Mutations in an antibody Fv directed against UPF0102 protein DCG21_09340

The surface covered by the binder consisted mainly of a helix, the loop following it and the beginning of a strand in UPF0102 protein DCG21_09340, from Pseudomonadota. The helix offered a mixture of charged, polar and hydrophobic side chains, and the loop presented a tyrosine next to an aspartate. All structures, and all judgments of whether a mutation strengthened, weakened or maintained binding, came from computation rather than measurement.

Target sequence: MGKTASTHHWSEDFALDQLQSKGLRLLERNYRTRRGEIDLILREEASLVFVEVRYRASSAFGRPEETVDAKKQSRLRFTAEFFLQQYRNGYDTVCRFDVFAVSGKMPNPDWQWIRNAF

Starting Fv: VH: EVQLVQSGAEVKKPGSSVKVSCKASGGTKNIHRDSWVRQAPGQGLEWMGGILLFSGIANYAQKFQGRVTITADESTSTAYMELSSLRSEDTAVYYCARPDLMDTARWIWGQGTLVTVSS VL: NFMLTQPHSVSESPGKTVTISCTRSSGKMGEGNVYWYQQRPGSAPTTVIYRNKYRPSGVPDRFSGSIDSSSNSASLTISGLKTEDEADYYCQSSDSSTFTLVFGGGTKLTVL

Backbone model:
């Protein structure tokens, strides 16, 4: 099952379910600015976690496609800074960027949660 | 380990402007707010303003609104502070400093830039 | 905006304990995290306390930070004073409503 051109793909719902089962709390979903979009914004204890959800048709992990390129990273950082400016404690809230890679089909897709991906 | 390296000391005449640079060595991937703080001889620390590196969003202390402009160039990991309409009381050491939001909210300080305003 | 008021100077003997206060004029102390900086003559400041009470690596555990909501203040406490602790100390917090930083006026610590 490949990624569609809709507002979100089932892999985003799957990623959210997995992350919430690990104790992360959803703050925002599909947060957009003029320069980029963050798929999921969650809180893990005192940290903000900005998550990029990636879907691949192949179930093989570790391929270059799991790496977020420098241009995308810049857009994600821009968007995260915009969120932090509006967030109550954003001035000094600790944050990180994670990648959640999904492949295969429901109900049991393969997945990998890459913490501090970039 | 990240270091903040500032441009060298400057001597300026009243009425002119000064632009101080602050370059981060060792990486620019982290989200952080670069702050500008000055210290006049024998005086305390005074926050002037700050900027988010990647978005360019800047905030200024009321005292400096209209005279200070803070900018950033993410491609070179460099922030700039420009202070215009200089007066003798603007003689100070100007520091850049940042909390590192991606590791610990620990402040890292540049070495300081002495700006002397005299006729 | 609010102000942060510190005593102009404090002094104490080696081996003793000193407390430097930092009082917030309006709004609640701790709404923005409190930082403490040590500055020696001719040097850039260095952080001794971050986020109200934590020490960066390399800062001795005789440095501690606290917040007292009843007096709307923060305190830096230095126990077992050493002569190398002689420096200027600044508190700093943030004003989230204006996204600005506020520094205290500074306290000169003398170790006699």
């Amino acid at each position: 099952m490949g990624k569609t051109a809709s507002t979100h793909h089932w892999s985003e719902d799957f990623a959210l379910d997995q992350l919430q089962s690990k104790g992360l709390r959803l703050l925002e979903r599909n947060y957009r600015t003029r320069r980029g979009e963050i798929d999921l914004i969650l809180r893990e204890e005192a940290s903000l976690v900005f998550v990029e959800v990636r879907y691949r048709a192949s179930s093989a992990f570790g391929r270059p496609e799991e790496t977020v390129d420098a241009k995308k990273q810049s857009r994600l950082r821009f968007t995260a800074e915009f969120f932090l400016q509006q967030y109550r404690n954003g001035y000094d809230t600790v944050c990180r960027f994670d990648v959640f890679a999904v492949s295969g089909k429901m109900p049991n897709p393969d997945w990998q949660w890459i913490r501090n991906a970039f | 380990e990240v270091q903040l390296v500032q441009s060298g000391a400057e001597v300026k005449k009243p009425g002119s402007s000064v632009k101080v640079s602050c370059k981060a060595s060792g990486g620019t991937k982290n989200i952080h707010r670069d702050s500008w703080v000055r210290q006049a001889p024998g005086q305390g620390l005074e926050w002037m303003g700050g900027i988010l590196l990647f978005s360019g969003i800047a905030n200024y202390a009321q005292k400096f609104q209209g005279r200070v402009t803070i900018t950033a160039d993410e491609s070179t990991s460099t922030a700039y502070m420009e202070l215009s309409s200089l007066r003798s009381e603007d003689t100070a050491v100007y520091y850049c400093a940042r909390p590192d939001l991606m590791d610990t909210a620990r402040w890292i300080w540049g070495q300081g830039t002495l700006v002397t305003v005299s006729s | 905006n609010f102000m942060l008021t510190q005593p102009h100077s404090v002094s104490e003997s080696p081996g003793k304990t000193v407390t430097i206060s930092c009082t917030r004029s309006s709004g609640k102390m701790g709404e923005g995290n409190v930082y403490w900086y040590q500055q020696r003559p001719g040097s850039a400041p260095t952080t001794v306390i971050y986020r109200n009470k934590y020490r960066p690596s390399g800062v001795p555990d005789r440095f501690s930070g606290s917040i007292d909501s009843s007096s709307n203040s923060a305190s830096l406490t230095i126990s077992g004073l050493k002569t190398e602790d002689e420096a200027d100390y600044y508190c700093q917090s943030s004003d989230s409503s204006t996204f600005t930083l506020v520094f205290g006026g500074g306290t000169k610590l003398t170790v006699l």

Residues were numbered sequentially along each chain, not by an antibody convention. Binder residues are marked heavy or light.

In the starting model, heavy CDR-H2 lay along the helix around target Glu81, while heavy Ile31 of CDR-H1 reached residues of both helix and strand. In the loop, target Tyr91 was met by heavy Arg33, heavy Ser35 and light Leu101, and target Asp92 by heavy Leu101, light Asn33 and light Tyr35. Each round was built on and compared with the working design, meaning the best design up to that point.

Round 1 introduced heavy Ser55Asp in CDR-H2, and predicted affinity was much lower. The serine had packed against target Phe78 and hydrogen-bonded to target Glu81 through both its backbone and its hydroxyl. The variant could not be placed reliably on the target, so its contacts were unknown. Aspartate probably removed a hydrogen-bond donor and set a negative charge beside the glutamate. The mutation was discarded.

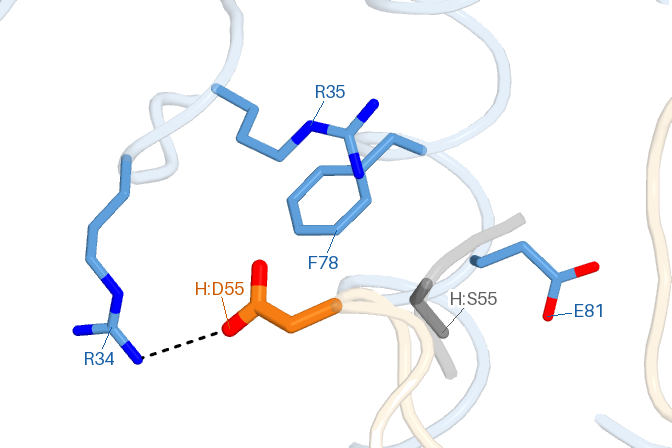
Heavy Ser55Asp, with the old side chain in gray, the new one in orange, and target Arg34, Arg35, Phe78 and Glu81 in blue. The close-ups each come from a single predicted structure, whose polar contacts are dashed; some don't hold up in repeat predictions, and the text doesn't count them.

In round 2, heavy Lys29His in CDR-H1 was predicted to be very harmful. The lysine had formed a hydrogen bond to target Arg77 through its backbone, which histidine could in principle also supply. With no dependable model of the new complex, the contacts did not explain the loss. Lysine was retained.

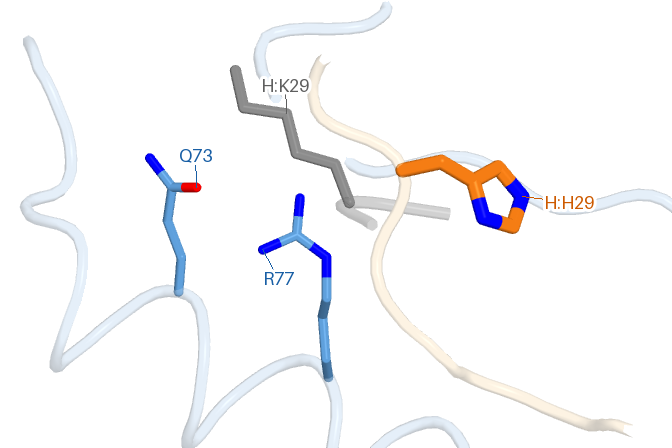
Heavy Lys29His, laid onto the earlier design's pose, with target Gln73 and Arg77.

Light Phe99Thr, in CDR-L3, made the Fv of round 3 far less likely to bind, by the model. The phenylalanine had only grazed target Gln85 and Tyr91, yet the threonine variant had no well-defined binding position. So light a contact hardly accounted for the size of the effect, although a short, beta-branched residue may have suited the CDR loop poorly. The change was not kept.

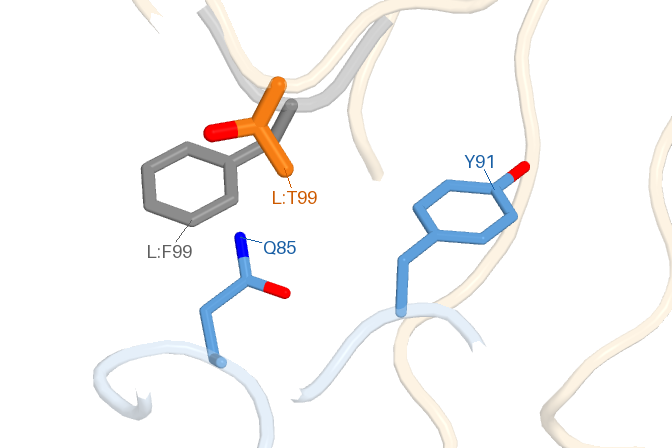
Light Phe99Thr, superimposed on the earlier pose, beside target Gln85 and Tyr91.

Round 4 tested heavy Ile31Gln, which lowered predicted affinity. The isoleucine had rested against target Ala80, Glu81, Leu84, Cys95 and Phe97, a largely nonpolar patch between helix and strand. No trustworthy contacts emerged for glutamine. An amide would presumably have had to shed water there without finding enough hydrogen-bond partners in return. Isoleucine stayed.

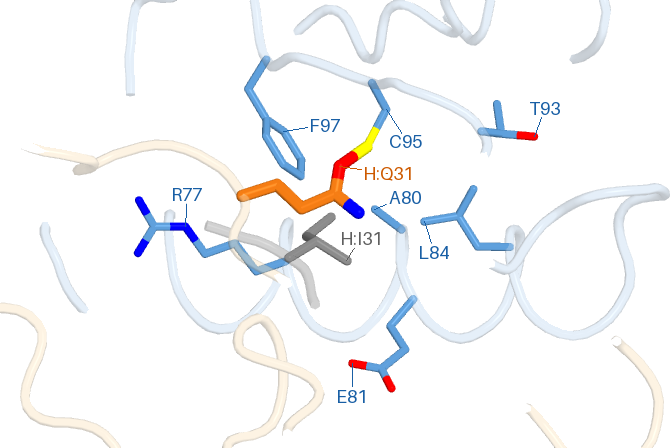
Heavy Ile31Gln among target Arg77, Ala80, Glu81, Leu84, Thr93, Cys95 and Phe97.

With heavy Ile57Tyr in round 5, predicted affinity fell sharply. This CDR-H2 isoleucine had lain against target Phe82 and Gln85 on the helix, whereas the placement of the variant was uncertain. The long, rigid phenol side chain may have been too bulky for a site occupied by a compact aliphatic group. The working design was unchanged.

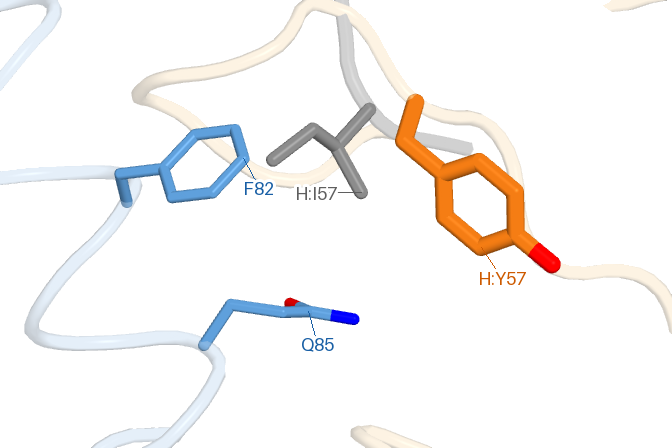
Heavy Ile57Tyr, overlaid on the earlier pose, with target Phe82 and Gln85.

Round 6 combined heavy Asn59Leu/Ala105Gly, a pair predicted to be harmful. Neither the CDR-H2 asparagine nor the CDR-H3 alanine had touched the target consistently, and the variant gave no reliable complex, so the contacts offered no explanation. Glycine might have loosened CDR-H3, or leucine might have been unsuited to a polar setting, but the effects could not be separated. Both mutations were dropped.

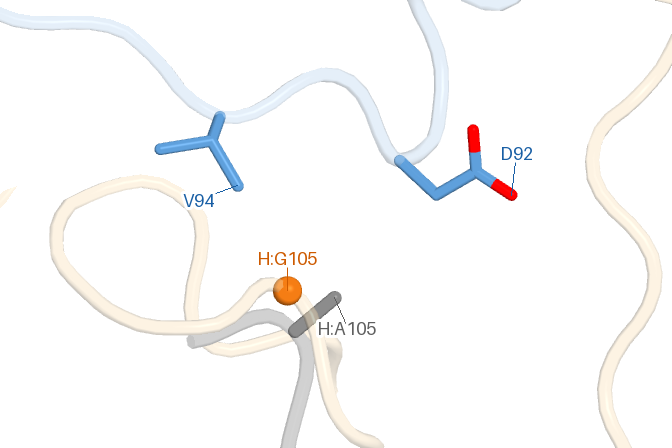
Heavy Ala105Gly near target Asp92 and Val94.

In round 7, heavy Ile31Lys left the Fv less likely to bind, by the model. The isoleucine's packing around target Leu84, Cys95 and Phe97 gave way to an unresolved interface. Lysine has a long hydrocarbon stem, but its charged tip is costly to bury. Together with the glutamine result, this suggested that the patch preferred a nonpolar partner, and isoleucine was again retained.

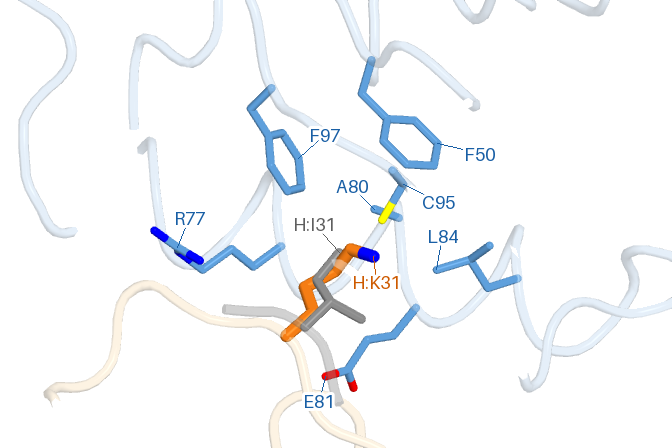
Heavy Ile31Lys with target Phe50, Arg77, Ala80, Glu81, Leu84, Cys95 and Phe97.

Heavy Arg33Tyr/Ser35Tyr, in round 8, gave a much lower predicted affinity. Both CDR-H1 residues had engaged target Tyr91, the arginine by packing and the serine by a hydrogen bond. The variant found no convincing position. The added rings may have crowded the space for the target tyrosine, particularly where a small serine had been, although neither mutation was tested alone. The pair was rejected.

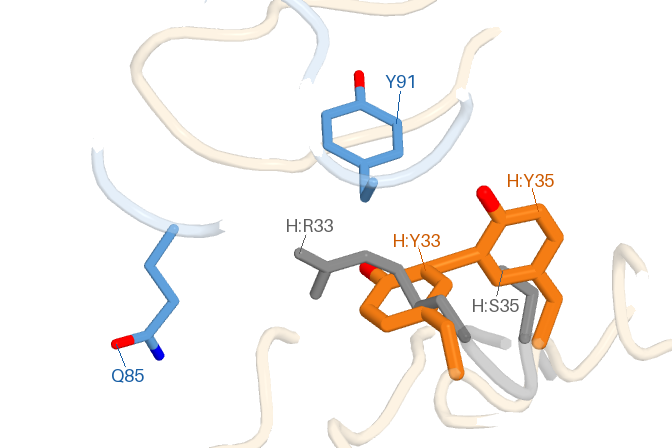
Heavy Arg33Tyr/Ser35Tyr with target Gln85 and Tyr91.

Round 9 brought heavy Ile57Pro/light Glu31Asp, which was predicted to be strongly harmful. Heavy Ile57 had covered target Phe82 and Gln85, while light Glu31 of CDR-L1 had only brushed target Asn89. New contacts could not be assigned. Proline restricts the backbone and lacks an amide hydrogen, so distortion of CDR-H2 was plausible, but a contribution from the shorter light-chain acid could not be excluded. Neither was carried forward.

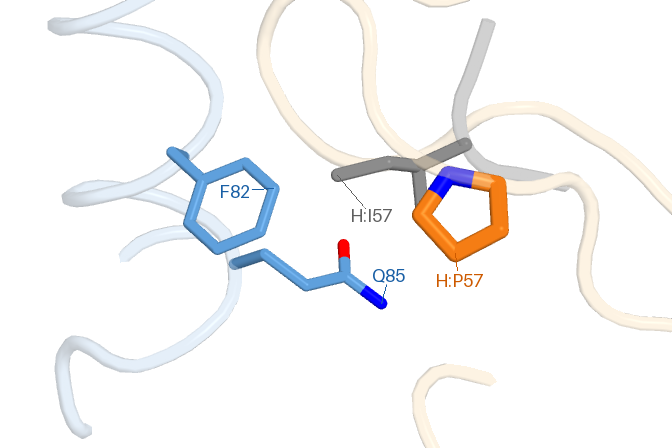
Heavy Ile57Pro, placed on the earlier design's pose, with target Phe82 and Gln85.

In round 10, light Asn33Tyr in CDR-L1 reduced predicted affinity. The asparagine had both hydrogen-bonded to and packed against target Asp92, and the variant's binding geometry remained in doubt. Tyrosine can also donate a hydrogen bond, but its hydroxyl lies much farther from the backbone and probably could not meet the carboxylate in the same way. Asparagine was kept.

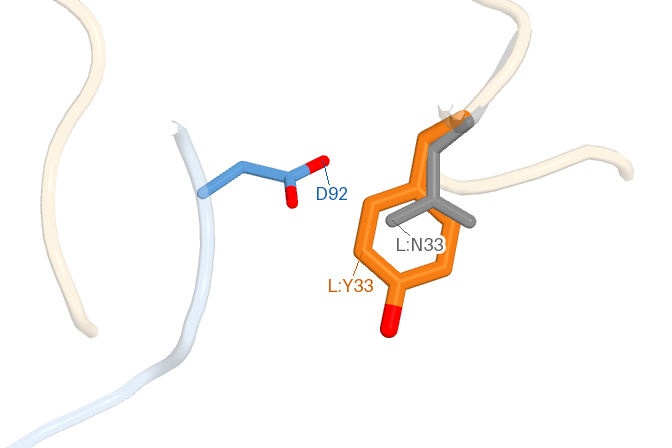
Light Asn33Tyr, laid over the earlier pose, next to target Asp92.

Heavy Leu101Val, the CDR-H3 mutation of round 11, was predicted to be harmful. Leucine had leaned on target Asp92, and no secure arrangement was obtained with valine. Although both are hydrophobic, valine is shorter and branches closer to the backbone, so it may have fallen short of the target loop or altered CDR-H3. The starting Fv remained the working design.

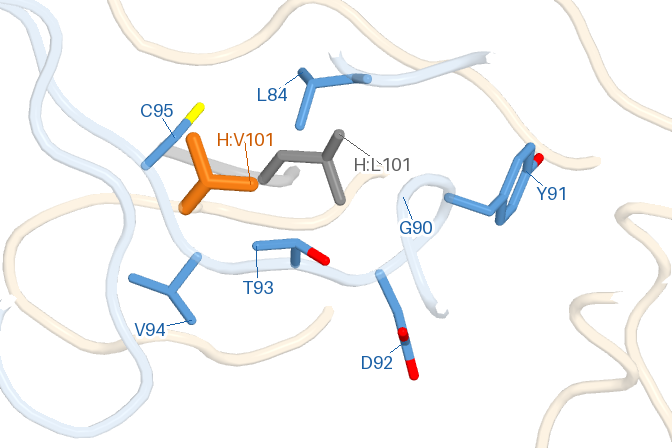
Heavy Leu101Val with target Leu84 and the stretch from Gly90 to Cys95.

Round 12 introduced heavy Leu52Phe in CDR-H2, and predicted affinity was much higher. Leucine had packed against target Glu81 and Gln85. Phenylalanine preserved those contacts and also reached target Leu84, while nearby heavy Ile31 exchanged its contact with target Leu84 for one with target Arg77. The broader, flat side chain appeared to fill the space along the helix more completely. This variant became the working design.

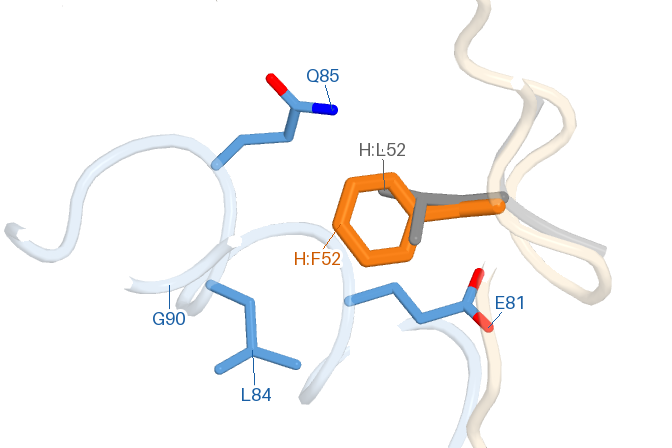
Heavy Leu52Phe with target Glu81, Leu84, Gln85 and Gly90.

In round 13, heavy Ile57Leu/light Gly32Ala was predicted to be harmless but of no clear benefit. Leucine met target Phe82 and Gln85 as isoleucine had, and the CDR-L1 alanine, like the glycine before it, only skimmed target Asn89. Heavy Ser55 gained packing against target Glu81. The largely preserved contacts were consistent with the neutral outcome, and neither mutation was adopted.

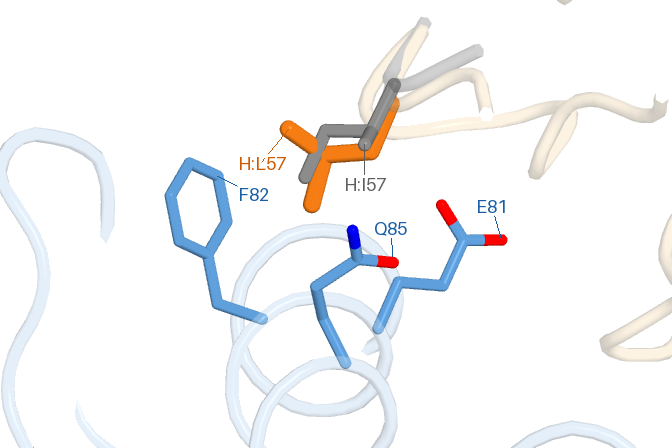
Heavy Ile57Leu with target Glu81, Phe82 and Gln85.

Heavy Asn30Gly, in CDR-H1, made the Fv of round 14 more likely to bind, by the model. Asparagine had made only marginal contact with target Arg77. The glycine backbone hydrogen-bonded to that arginine and to the backbone of target Phe118. Neighbouring heavy Lys29 gave up its own bond to target Arg77, instead bonding to the backbone of target Asn116 and packing against target Phe118. Heavy Ile31 regained target Leu84, whereas packing was lost between heavy Phe54 and target Glu81 and between heavy Met102 and target Cys95. Glycine's small size and conformational freedom probably let the main chain settle closer to the target. The mutation joined heavy Leu52Phe in the working design.

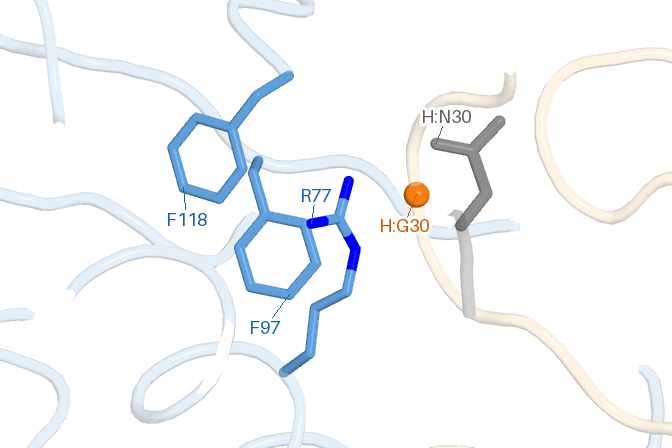
Heavy Asn30Gly with target Arg77, Phe97 and Phe118.

Round 15 tested heavy Ile57Leu alone, and predicted affinity was essentially unchanged. Either isomer lay against target Phe82 and Gln85. Set beside the tyrosine and proline variants, this suggested that the site accepted a medium-sized aliphatic side chain with little regard to where it branched. The working design kept isoleucine.

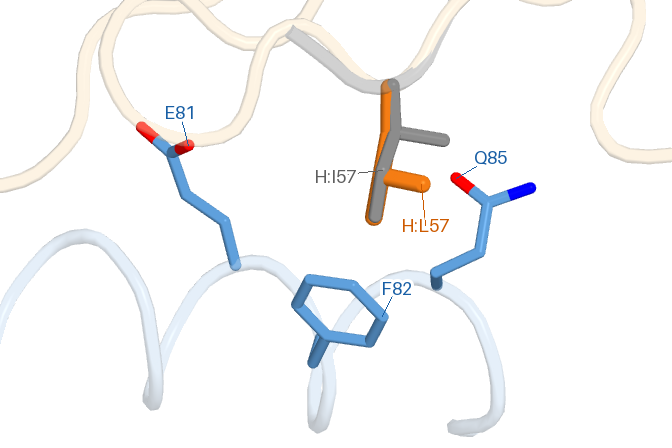
Heavy Ile57Leu beside target Glu81, Phe82 and Gln85.

Round 16 paired heavy Arg33Phe/light Phe99Lys, and the combination was predicted to be helpful. In the working design as it then stood, heavy Arg33 had packed against target Tyr91 and hydrogen-bonded to the backbone of target Gly90 and Tyr91, while light Phe99 had rested on target Gln85, Gly90 and Tyr91. Afterwards, heavy Phe33 kept the packing on the tyrosine without the hydrogen bonds. Light Lys99 bonded through its side chain to the backbone of target Gln85, and through its own backbone to target Tyr91.

That tyrosine also gained packing from heavy Phe52 and a hydrogen bond from heavy Asn59, and heavy Phe54 again packed against target Glu81. In exchange, heavy Lys29 and Gly30 lost their bonds to the backbone of target Asn116 and Phe118, respectively, and heavy Ile31 lost contact with target Glu81. An aromatic ring and a positive charge had in effect traded chains, perhaps enclosing the target tyrosine better, although neither mutation could be credited separately. Both were kept.

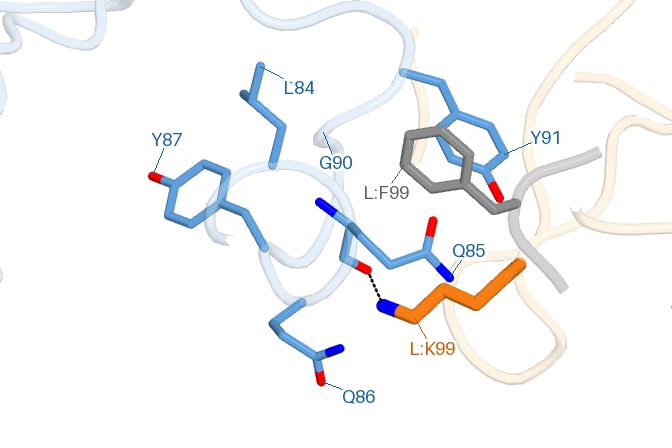
Light Phe99Lys with target Leu84, Gln85, Gln86, Tyr87, Gly90 and Tyr91.

The best design overall carried heavy Asn30Gly/Arg33Phe/Leu52Phe and light Phe99Lys. Its predicted affinity was much higher than that of the starting Fv, and its interface was modelled with confidence.

Final Fv: VH: EVQLVQSGAEVKKPGSSVKVSCKASGGTKGIHFDSWVRQAPGQGLEWMGGIFLFSGIANYAQKFQGRVTITADESTSTAYMELSSLRSEDTAVYYCARPDLMDTARWIWGQGTLVTVSS VL: NFMLTQPHSVSESPGKTVTISCTRSSGKMGEGNVYWYQQRPGSAPTTVIYRNKYRPSGVPDRFSGSIDSSSNSASLTISGLKTEDEADYYCQSSDSSTKTLVFGGGTKLTVL

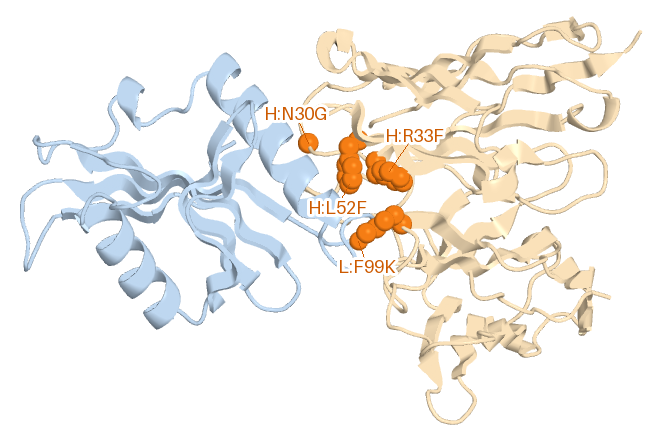
The whole final complex, with the target in pale blue, the binder in pale orange and the side chains that differ from the start as orange spheres.

Taken together, the predictions favored a binder that held both the target helix, around Glu81 and Gln85, and the target loop, at Tyr91 and Asp92. On the helix, CDR-H2 carried the interface. The favored arrangement had phenylalanine at heavy 52 reaching target Leu84 and Tyr91, a small hydrogen-bond donor at heavy 55 facing target Glu81, and isoleucine or leucine at heavy 57 against target Phe82. Heavy Phe54 also lay on the helix, though it was never varied. In CDR-H1, glycine was preferred at heavy 30, lysine over histidine at heavy 29, and isoleucine over polar residues at heavy 31, although these positions were not among the main contacts of the final model.

At the loop, the predictions favored surrounding target Tyr91 with the hydrophobic side chains of heavy Phe33, heavy Phe52 and light Leu101, with hydrogen bonds from heavy Asn59 and the backbone of light Lys99. Heavy Phe33 and light Lys99 were supported only as a pair. Target Asp92 was covered by heavy Leu101 and Ala105 and light Asn33 and Tyr35, and target Arg88 by light Ser96. The predictions disfavored an acid facing target Glu81, tyrosine at heavy 57 or light 33, and short beta-branched residues at heavy 101 or light 99. Proline at heavy 57, tyrosines at heavy 33 and 35, and leucine at heavy 59 with glycine at heavy 105 were also disfavored, on the weaker evidence of combined mutations.